The target is the HTH luxR-type domain of ThaA, a transcriptional repressor from *Burkholderia thailandensis*; domains of this family typically bind DNA.

Target sequence: IPGEIARVSLVERQILLWTAEGKTVSEISSILQMSVRNINFHIQNVVGKLGATNKTHAAVKATLVG

The starting design is an antibody Fv, with heavy-chain residues marked H: and light-chain residues marked L:, numbered sequentially along each chain.

Starting design: VH: EVQLLESGGGLVQPGGSLRLSCAASGFDLSDYYMNWVRQAPGKGLEWVSSIDDDGDSTYYADSVKGRFTISRDNSKNTLYLQMNSLRAEDTAVYYCAGDDFGKPVEVWGQGTTVTVSS VL: DIQMTQSPSSLSASVGDRVTITCRSSQRISNDLNWYQQKPGKAPKLLIFVADKLQSGVPSRFRGSGSETDFTLTISGLQPEDSATYYCQQDYSSPATFGGGTKVEIK

Folding the sequences together gives this model.
Amino acid sequence: IPGEIARVSLVERQILLWTAEGKTVSEISSILQMSVRNINFHIQNVVGKLGATNKTHAAVKATLVG
Amino acid sequence: EVQLLESGGGLVQPGGSLRLSCAASGFDLSDYYMNWVRQAPGKGLEWVSSIDDDGDSTYYADSVKGRFTISRDNSKNTLYLQMNSLRAEDTAVYYCAGDDFGKPVEVWGQGTTVTVSS
Amino acid sequence: DIQMTQSPSSLSASVGDRVTITCRSSQRISNDLNWYQQKPGKAPKLLIFVADKLQSGVPSRFRGSGSETDFTLTISGLQPEDSATYYCQQDYSSPATFGGGTKVEIK
């Protein structure tokens, strides 16, 4: 799991951080100046990297590892 | 295995109402940004409405504001479009669509037809 | 609202040709531009997203390019199954808007 968190990109970390802060995809879109589709593309990548089932699960996994 | 299935279309008179349903299977739509998109006969695609992943933040095209309401029922894994005060120009095939279902593939339903005619 | 001007509105080309469809936005939209293919009686199919990323399962003869206001979809080596209407769409800001479409016919 620690090696998996190291492969999480900067933008993926930002998306997970804001997800953990309770932001919606549209709010994250506005914060990061990225389309919802672009955010969802990155979510799919990071969900895969962490073996999660959704973005909330990915955020929880990332929080538990640091 | 991920699928969206629209229903509820039909023939309705001007001023009437319809509620469209979009049943999701193979995923839980409560975490996803969802859309309604329509296409009038022989015309191009027009975005109609979106609902954010919180299920509360909603967005509408100007042409439908005040008449259409997007919502979802998480217990039924179903997205809705309540259409009131229907007009002839609302005649179209209505699609539901969503992004990021745990695959790098956008999912669209097959569409449901709404005809507004006297 | 951001207007998307797509050109041409239609074209006719031969199998093997290289065709180019353009899409211009009324304001800067970064790279938040998608391309869809739609065949009669079917739902649209996403081809390209974020301007130049190829969707899984889409043939490599499709290529997207451009940024900000000017975008291009190129089909290199047109095939009979590419006969369809193509739409660009911006999702930079709400409301997400589509271009008027380009109908591609095979001679």
């Amino acid at each position: 799991i620690p090696g998996e968190i190291a492969r999480v990109s900067l933008v993926e970390r930002q998306i997970l951080l804001w997800t953990a802060e309770g932001k919606t995809v549209s709010e994250i879109s506005s914060i990061l100046q990225m389309s919802v589709r672009n955010i969802n593309f990155h979510i799919q990548n990071v969900v895969g990297k962490l073996g999660a089932t959704n973005k909330t699960h990915a955020a929880v996994k990332a929080t538990l590892v640091g | 295995e991920v699928q969206l299935l629209e229903s509820g279309g039909g023939l309705v008179q001007p001023g009437g109402s319809l509620r469209l349903s979009c049943a999701a299977s193979g995923f839980d739509l409560s975490d996803y940004y969802m859309n309604w998109v329509r296409q009038a006969p022989g015309k191009g695609l027009e975005w109609v409405s979106s609902i954010d992943d919180d299920g509360d933040s909603t967005y509408y095209a100007d042409s439908v504001k005040g008449r259409f309401t997007i919502s979802r029922d998480n217990s039924k894994n179903t997205l809705y479009l309540q259409m009131n005060s229907l007009r002839a120009e609302d005649t179209a095939v209505y699609y539901c669509a969503g992004d990021d279902f745990g695959k790098p593939v956008e999912v669209w339903g097959q569409g449901t037809t709404v005809t507004v005619s006297s | 609202d951001i207007q998307m001007t797509q050109s041409p509105s239609s074209l006719s080309a031969s199998v093997g040709d290289r065709v180019t469809i353009t899409c211009r936005s009324s304001q800067r939209i970064s790279n938040d531009l998608n391309w869809y293919q739609q065949k009669p009686g079917k739902a649209p199919k996403l081809l390209i997203f974020v301007a130049d990323k190829l969707q899984s399962g889409v043939p490599s003869r499709f290529r997207g390019s451009g940024s900000e206001t000017d975008f291009t979809l190129t089909i290199s080596g047109l095939q009979p199954e590419d006969s369809a209407t193509y739409y660009c769409q911006q999702d930079y800001s709400s409301p997400a808007t589509f271009g008027g479409g380009t109908k591609v016919e095979i001679k």

It sits across a target loop and helices, from T24 to Q44. The heavy chain's CDR-H2 brings three aspartates, H:D52, H:D53 and H:D54, to target T24, V25 and S26, and H:D53 also pairs with target K55. H:Y33 packs on V36. Around target R37 gather the acids H:D99, H:E106 and L:D91, with L:F49 resting on R37 and F41. L:D32 holds S35.

The structures are models, and every change in binding here is a prediction, not a measurement. Each step edits the baseline, the best design so far.

### Step 1: H:Y33D/H:Y59S/L:F49S/L:Y92F

What happens when three aromatics shrink or turn polar, in CDR-H1, CDR-H2 and the light-chain framework, and L:Y92 in CDR-L3 loses its hydroxyl?

Prediction: predicted affinity falls, and the baseline stays. In the baseline, H:Y33 packs on target V36, H:Y59 hydrogen-bonds S26, L:F49 packs on R37 and F41, and L:Y92 only grazes Q33. The variant has no reliable modelled placement. Lost aromatic surface may be part of the reason, but the four edits can't be separated.

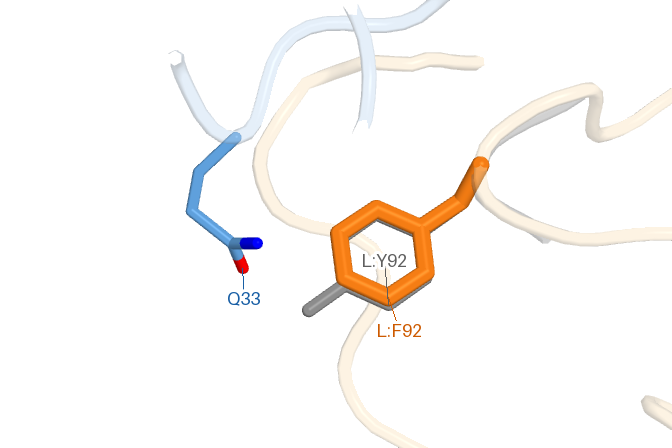
Close-up of L:Y92F laid onto the earlier design's pose, near target Q33, with the old side chain gray, the new one orange and the target blue. The close-ups each come from a single predicted structure, whose polar contacts are dashed; the text follows the consensus of the predictions, so the two can differ.

### Step 2: H:D53E

Does a longer acid work in CDR-H2, where H:D53 meets T24, V25 and K55?

Prediction: the two designs are about level by the score, so the baseline stays. H:D53 packs on T24 and V25, hydrogen-bonds the backbone of V25 and forms a salt bridge with K55; H:E53 keeps only the T24 packing. Elsewhere, H:P104 gains packing on Q44 and L:D32 a bond to the backbone of S35, while L:D91 loses its salt bridge with R37. These gains and losses may roughly cancel.

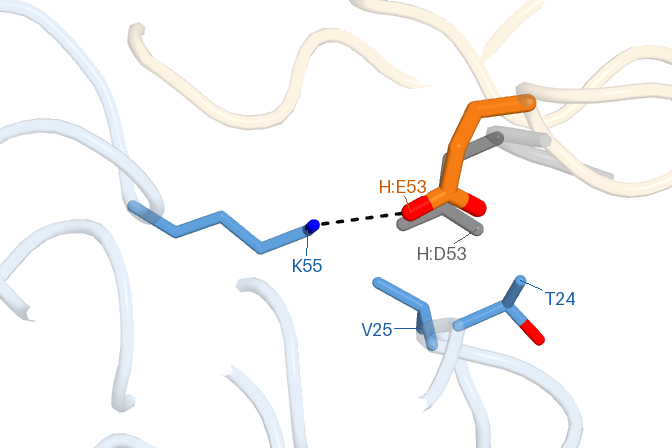
Close-up of H:D53E with target T24, V25 and K55.

### Step 3: H:D100S

Is the negative charge at H:D100, in CDR-H3, needed beside target N40?

Prediction: almost no change in predicted affinity; the baseline stays. H:D100 packs on N40, whereas H:S100 merely brushes Q44. Neighboring H:F101 picks up packing on I43, and L:D91 loses its salt bridge with R37. As N40 is uncharged, the aspartate's charge may matter little here.

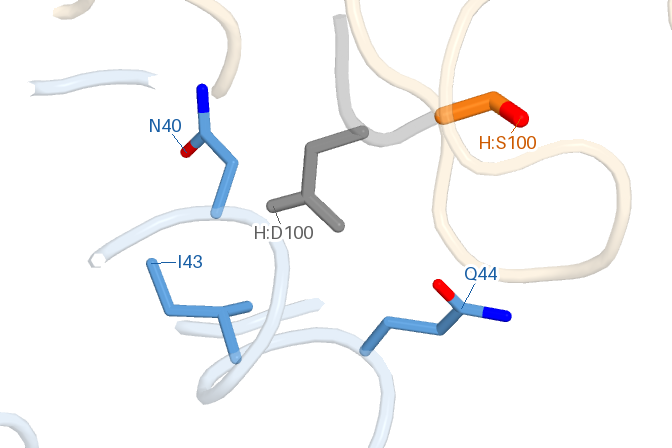
Close-up of H:D100S with target N40, I43 and Q44.

### Step 4: L:F49Y

What does adding a hydroxyl do to L:F49, the framework aromatic over R37 and F41?

Prediction: the edit is neutral by the score, and the baseline stays. Both phenylalanine and tyrosine pack on R37 and F41, so the shared aromatic ring probably explains the tie. H:P104 gains packing on Q44 and L:D32 a bond to the backbone of S35, against a lost salt bridge from L:D91 to R37.

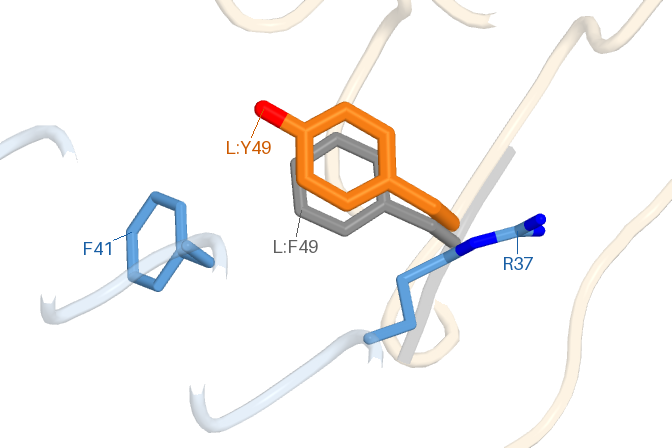
Close-up of L:F49Y with target R37 and F41.

### Step 5: H:D52I/H:D53S/H:D54E/L:D32Q

Can CDR-H2 and CDR-L1 be rewritten together, with two CDR-H2 acids and L:D32 losing their charge?

Prediction: the variant is a poorer predicted binder, and the baseline stays. H:D52 hydrogen-bonds T24 and S26, H:D53 reaches V25 and K55, H:D54 packs on T24, and L:D32 bonds to S35. The model can't place the new version with confidence. Isoleucine can't replace the polar contacts of H:D52, which may contribute, though no single edit can be blamed.

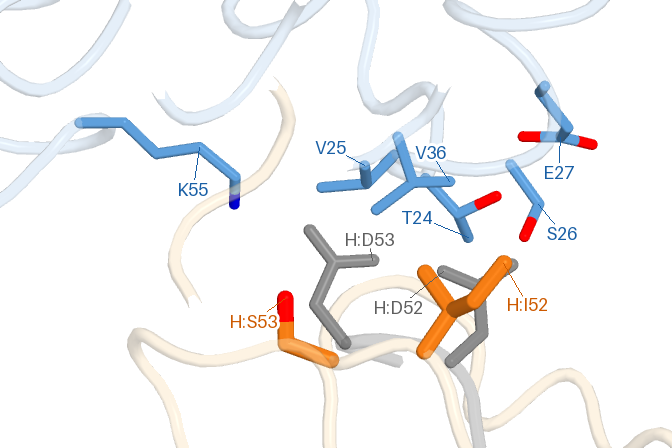
Close-up of H:D52I and H:D53S laid onto the earlier design's pose, near target T24, V25, S26, E27, V36 and K55.

### Step 6: L:N34L

How does a greasy side chain fare at L:N34, in CDR-L1 against target R37?

Prediction: the predicted effect is negative, so the baseline stays. L:N34 packs on R37; for L:L34 no trustworthy pose emerges. Leucine is nonpolar, which probably suits the surroundings of a charged arginine less well.

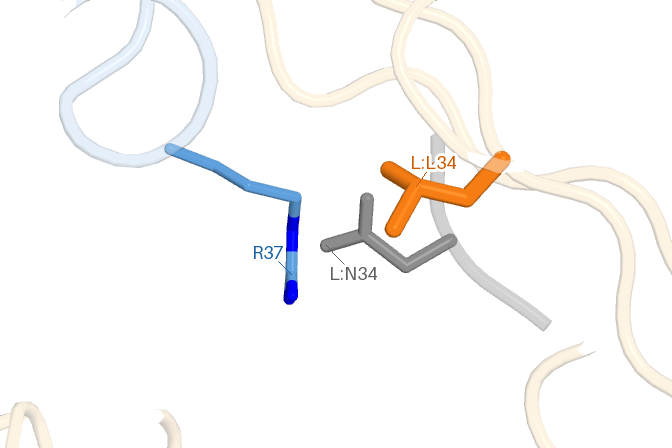
Close-up of L:N34L with target R37.

### Step 7: H:D31I

Does H:D31, at the edge in CDR-H1, need to be polar?

Prediction: predicted affinity holds steady, and the baseline stays. H:D31 hydrogen-bonds target N54, while H:I31 has no lasting contact with the target. That bond probably adds little to the predicted binding.

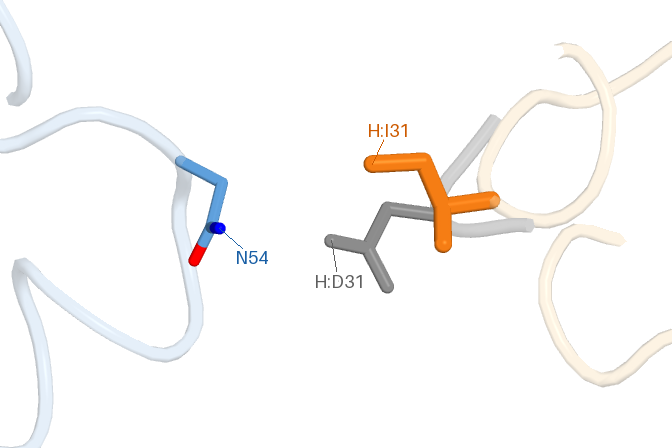
Close-up of H:D31I with target N54.

### Step 8: H:D52S

Is a small, neutral, polar residue enough at H:D52 in CDR-H2?

Prediction: the edited design is inferior by the score, and the baseline stays. H:D52 hydrogen-bonds T24 and S26, including the backbone of S26, and packs on both. With serine, the modelled pose is too uncertain to read. Serine is smaller and uncharged, so it probably can't maintain all those contacts.

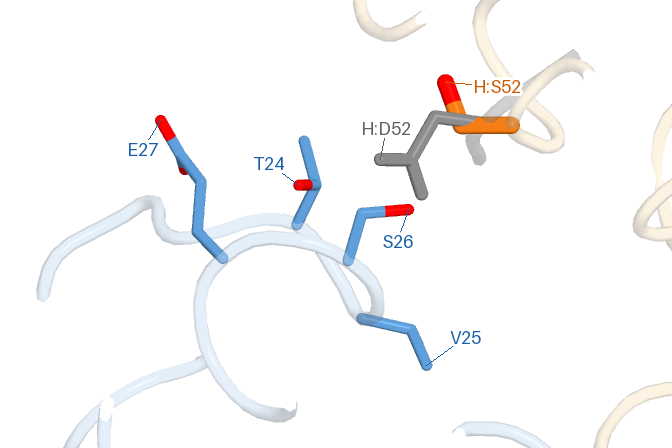
Close-up of H:D52S with target T24, V25, S26 and E27.

### Step 9: H:K103R/L:F49R/L:Q89T/L:Y92R

What if two arginines enter the light chain, at L:F49 and L:Y92, alongside H:K103R in CDR-H3 and L:Q89T in CDR-L3?

Prediction: predicted affinity drops, and the baseline stays. H:K103 bonds to Q44 through its backbone, L:F49 packs on R37 and F41, and L:Q89 and L:Y92 make only glancing contact with R37 and Q33. The new pose is unreliable. L:R49 would put positive charge near target R37, a likely but unproven cause among four edits.

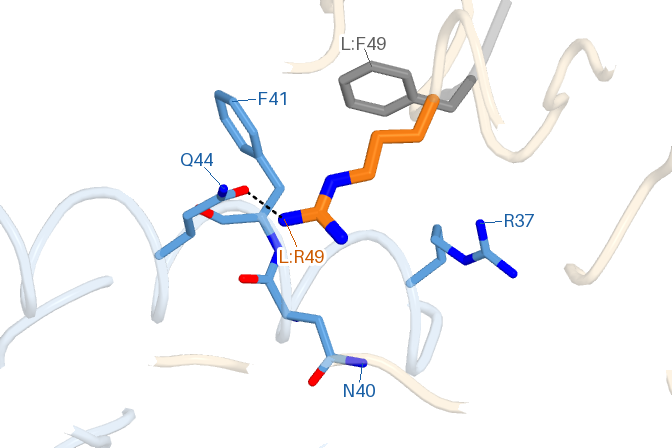
Close-up of L:F49R with target R37, N40, F41 and Q44.

### Step 10: H:D54L/H:Y59L/H:D100Y/L:D91E

Can two leucines in CDR-H2, a tyrosine in CDR-H3 and a longer acid in CDR-L3 go in together?

Prediction: the score barely separates the variant from the baseline, which stays. H:L54 and H:L59 lose the contacts with T24 and S26, and H:D52 and H:D53 also loosen. In return, H:Y100 bonds to N40 through its backbone, H:F101 packs on V25, H:P104 packs on Q44 and L:N31 bonds to N38. L:E91 keeps the salt bridge with R37, as expected of another acid.

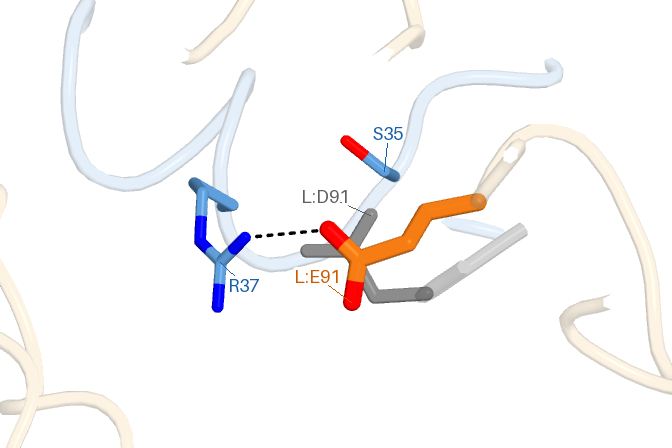
Close-up of L:D91E with target S35 and R37.

### Step 11: L:D91H

Will histidine serve at L:D91, the CDR-L3 acid facing R37?

Prediction: this is a poorer predicted binder, and the baseline stays. L:D91 forms a salt bridge with R37; L:H91 comes without a dependable pose. Histidine has no negative charge to offer the arginine, which probably explains the loss.

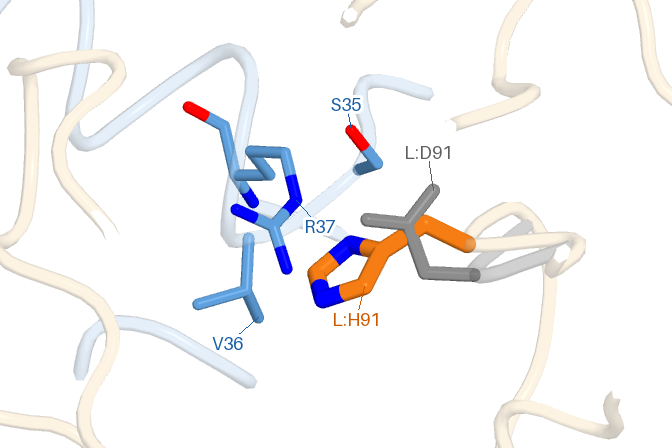
Close-up of L:D91H laid onto the earlier design's pose, near target S35, V36 and R37.

### Step 12: H:D53E/H:F101T/H:P104T/H:E106D

What do two threonines in CDR-H3 do, combined with a longer acid at H:D53 and a shorter one at H:E106?

Prediction: predicted affinity rises, and this variant becomes the baseline. H:F101 and H:P104 had merely skimmed Q44. Now H:T101 packs on V25 and K55, while H:T104 packs on F41 and hydrogen-bonds Q44. H:E53 bonds to the backbone of V25, and H:G102 bonds to N40 through its own backbone. The price is H:D52's bonds to T24 and S26, H:D54's packing and the salt bridge from H:E106 to R37. The threonines' polar, compact side chains may help, but the edits were not isolated.

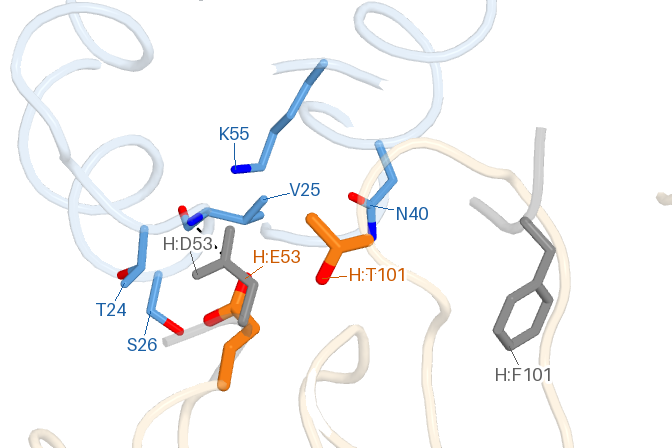
Close-up of H:D53E and H:F101T with target T24, V25, S26, N40 and K55.

### Step 13: H:D99V

Does H:D99, a CDR-H3 acid paired with R37, do better as a valine?

Prediction: the edit is superior by the score and is carried forward. The salt bridge with R37 gives way to packing on the same residue. H:K103 gains a backbone bond to N40, H:T104 shifts its packing from F41 to N40, and H:E53 now bonds to the backbone of S26 instead of V25. With L:D91 still supplying negative charge to R37, a second acid may be unnecessary.

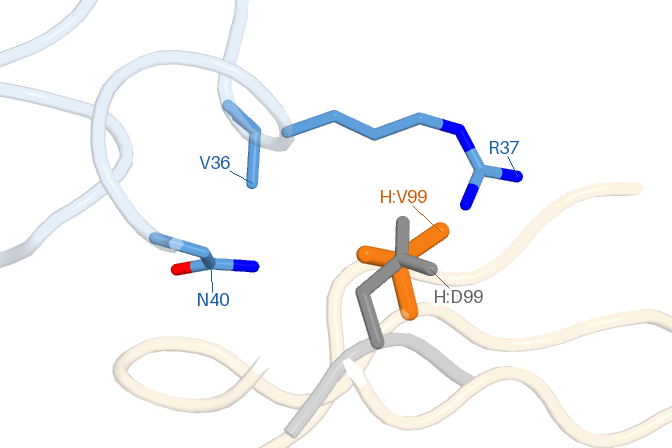
Close-up of H:D99V with target V36, R37 and N40.

### Step 14: H:G102T

What does giving H:G102 a side chain do, in the middle of CDR-H3?

Prediction: the predicted effect is positive, and the edit joins the baseline. The backbone bond at this position moves from N40 to Q44, while H:T104 gives up its own backbone bond to Q44. L:N34 again packs on R37, and L:D91 packs on S35. The threonine side chain itself has no listed contact, so the contacts only partly account for the gain.

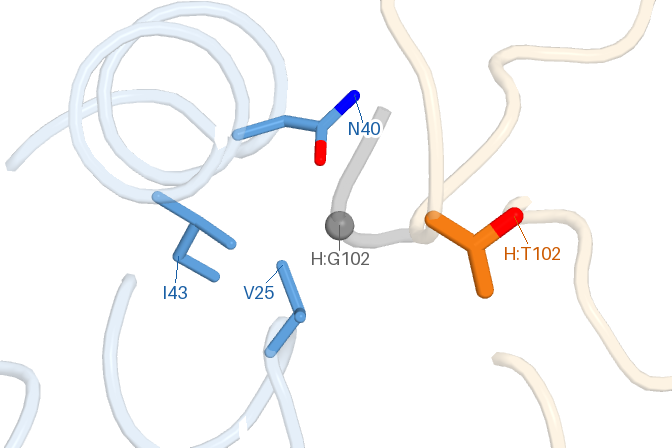
Close-up of H:G102T with target V25, N40 and I43.

### Step 15: H:D52S/H:D100S/H:K103S/L:S94Y

Can three charged heavy-chain residues become serine while L:S94, in CDR-L3, becomes tyrosine?

Prediction: this is a better predicted binder, and all four edits are kept. The local contacts hardly move: H:S52 still just touches S26, H:S100 and H:S103 keep their backbone bonds to N40, and L:Y94 stays clear of the target, as L:S94 did. H:E53 regains a bond to the backbone of V25, and L:N34 loses its packing on R37. Such small shifts don't explain the gain.

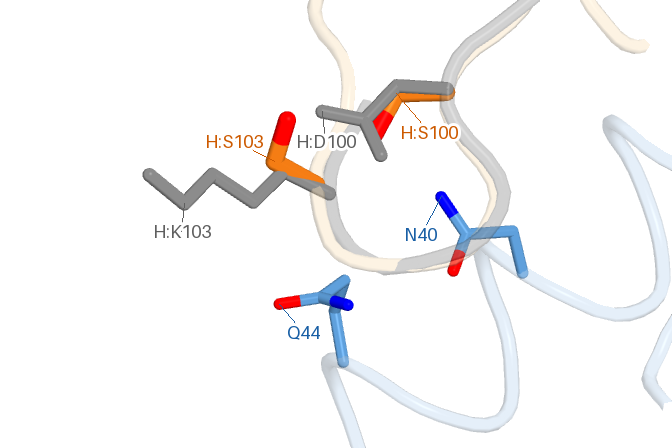
Close-up of H:K103S and H:D100S with target N40 and Q44.

### Step 16: H:D28T/H:Y33L/H:V99D/H:T101V

What if H:V99 returns to aspartate while CDR-H1 takes H:D28T and H:Y33L, and H:T101 becomes valine?

Prediction: predicted affinity falls sharply, and the baseline stays. H:D99 regains its salt bridge with R37 and bonds to S35, but the whole pose changes. H:L33 packs on N38 and F41 rather than V36, H:V101 trades its packing on V25 for faint contact with M34 and S35, and H:T28, like H:D28, touches nothing. The salt bridge evidently doesn't make up for the rest, but the blame can't be divided.

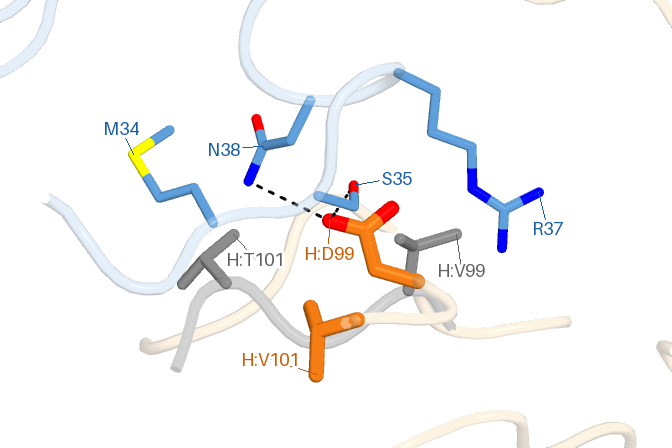
Close-up of H:V99D and H:T101V, with the old binder laid onto the new pose, near target M34, S35, R37 and N38.

### The final design

The best design is the baseline set at step 15, predicted to bind far better than the start, with a confident modelled interface.

Final design: VH: EVQLLESGGGLVQPGGSLRLSCAASGFDLSDYYMNWVRQAPGKGLEWVSSISEDGDSTYYADSVKGRFTISRDNSKNTLYLQMNSLRAEDTAVYYCAGVSTTSTVDVWGQGTTVTVSS VL: DIQMTQSPSSLSASVGDRVTITCRSSQRISNDLNWYQQKPGKAPKLLIFVADKLQSGVPSRFRGSGSETDFTLTISGLQPEDSATYYCQQDYSYPATFGGGTKVEIK

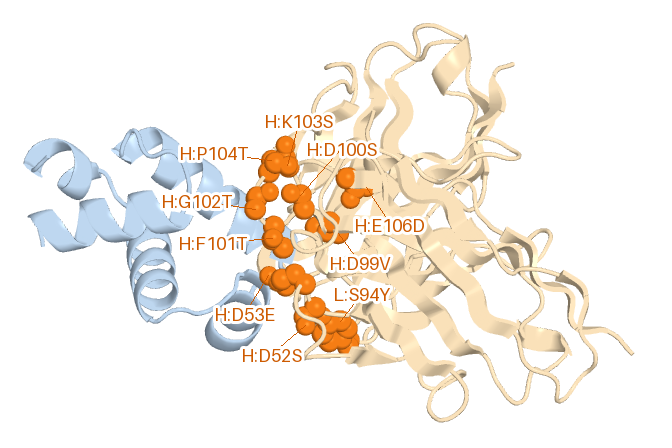
The whole final complex, with the target pale blue, the binder pale orange and the side chains that differ from the start shown as orange spheres.

### What this target wants from a binder

The predictions favor an acid at L:91 facing target R37: histidine scores worse, while glutamate holds level within a group of edits. At H:99, valine is favored over aspartate, so more negative charge around R37 is not automatically better.

L:49 appears to want an aromatic ring over F41. Tyrosine matches phenylalanine, and the groups containing serine or arginine score worse. L:34 favors asparagine over leucine.

In CDR-H3, threonine at H:102 is favored on its own. Threonines at H:101 and H:104, and serines at H:100 and H:103, belong to improved groups, so their separate worth is unknown. Several contacts here come from the binder's backbone, to N40 and Q44.

In CDR-H2, H:53 suits an acid that can reach the backbone of V25 and S26, though glutamate alone was only neutral. H:52 depends on context: serine hurts while aspartate holds T24 and S26, yet sits in an improved group once those bonds are gone.

Keeping H:Y33 on V36 and L:D32 on S35 looks prudent, since the groups that replaced them scored worse, though neither was tested alone. Best avoided are a greasy residue at L:34 and the loss of the acid at L:91.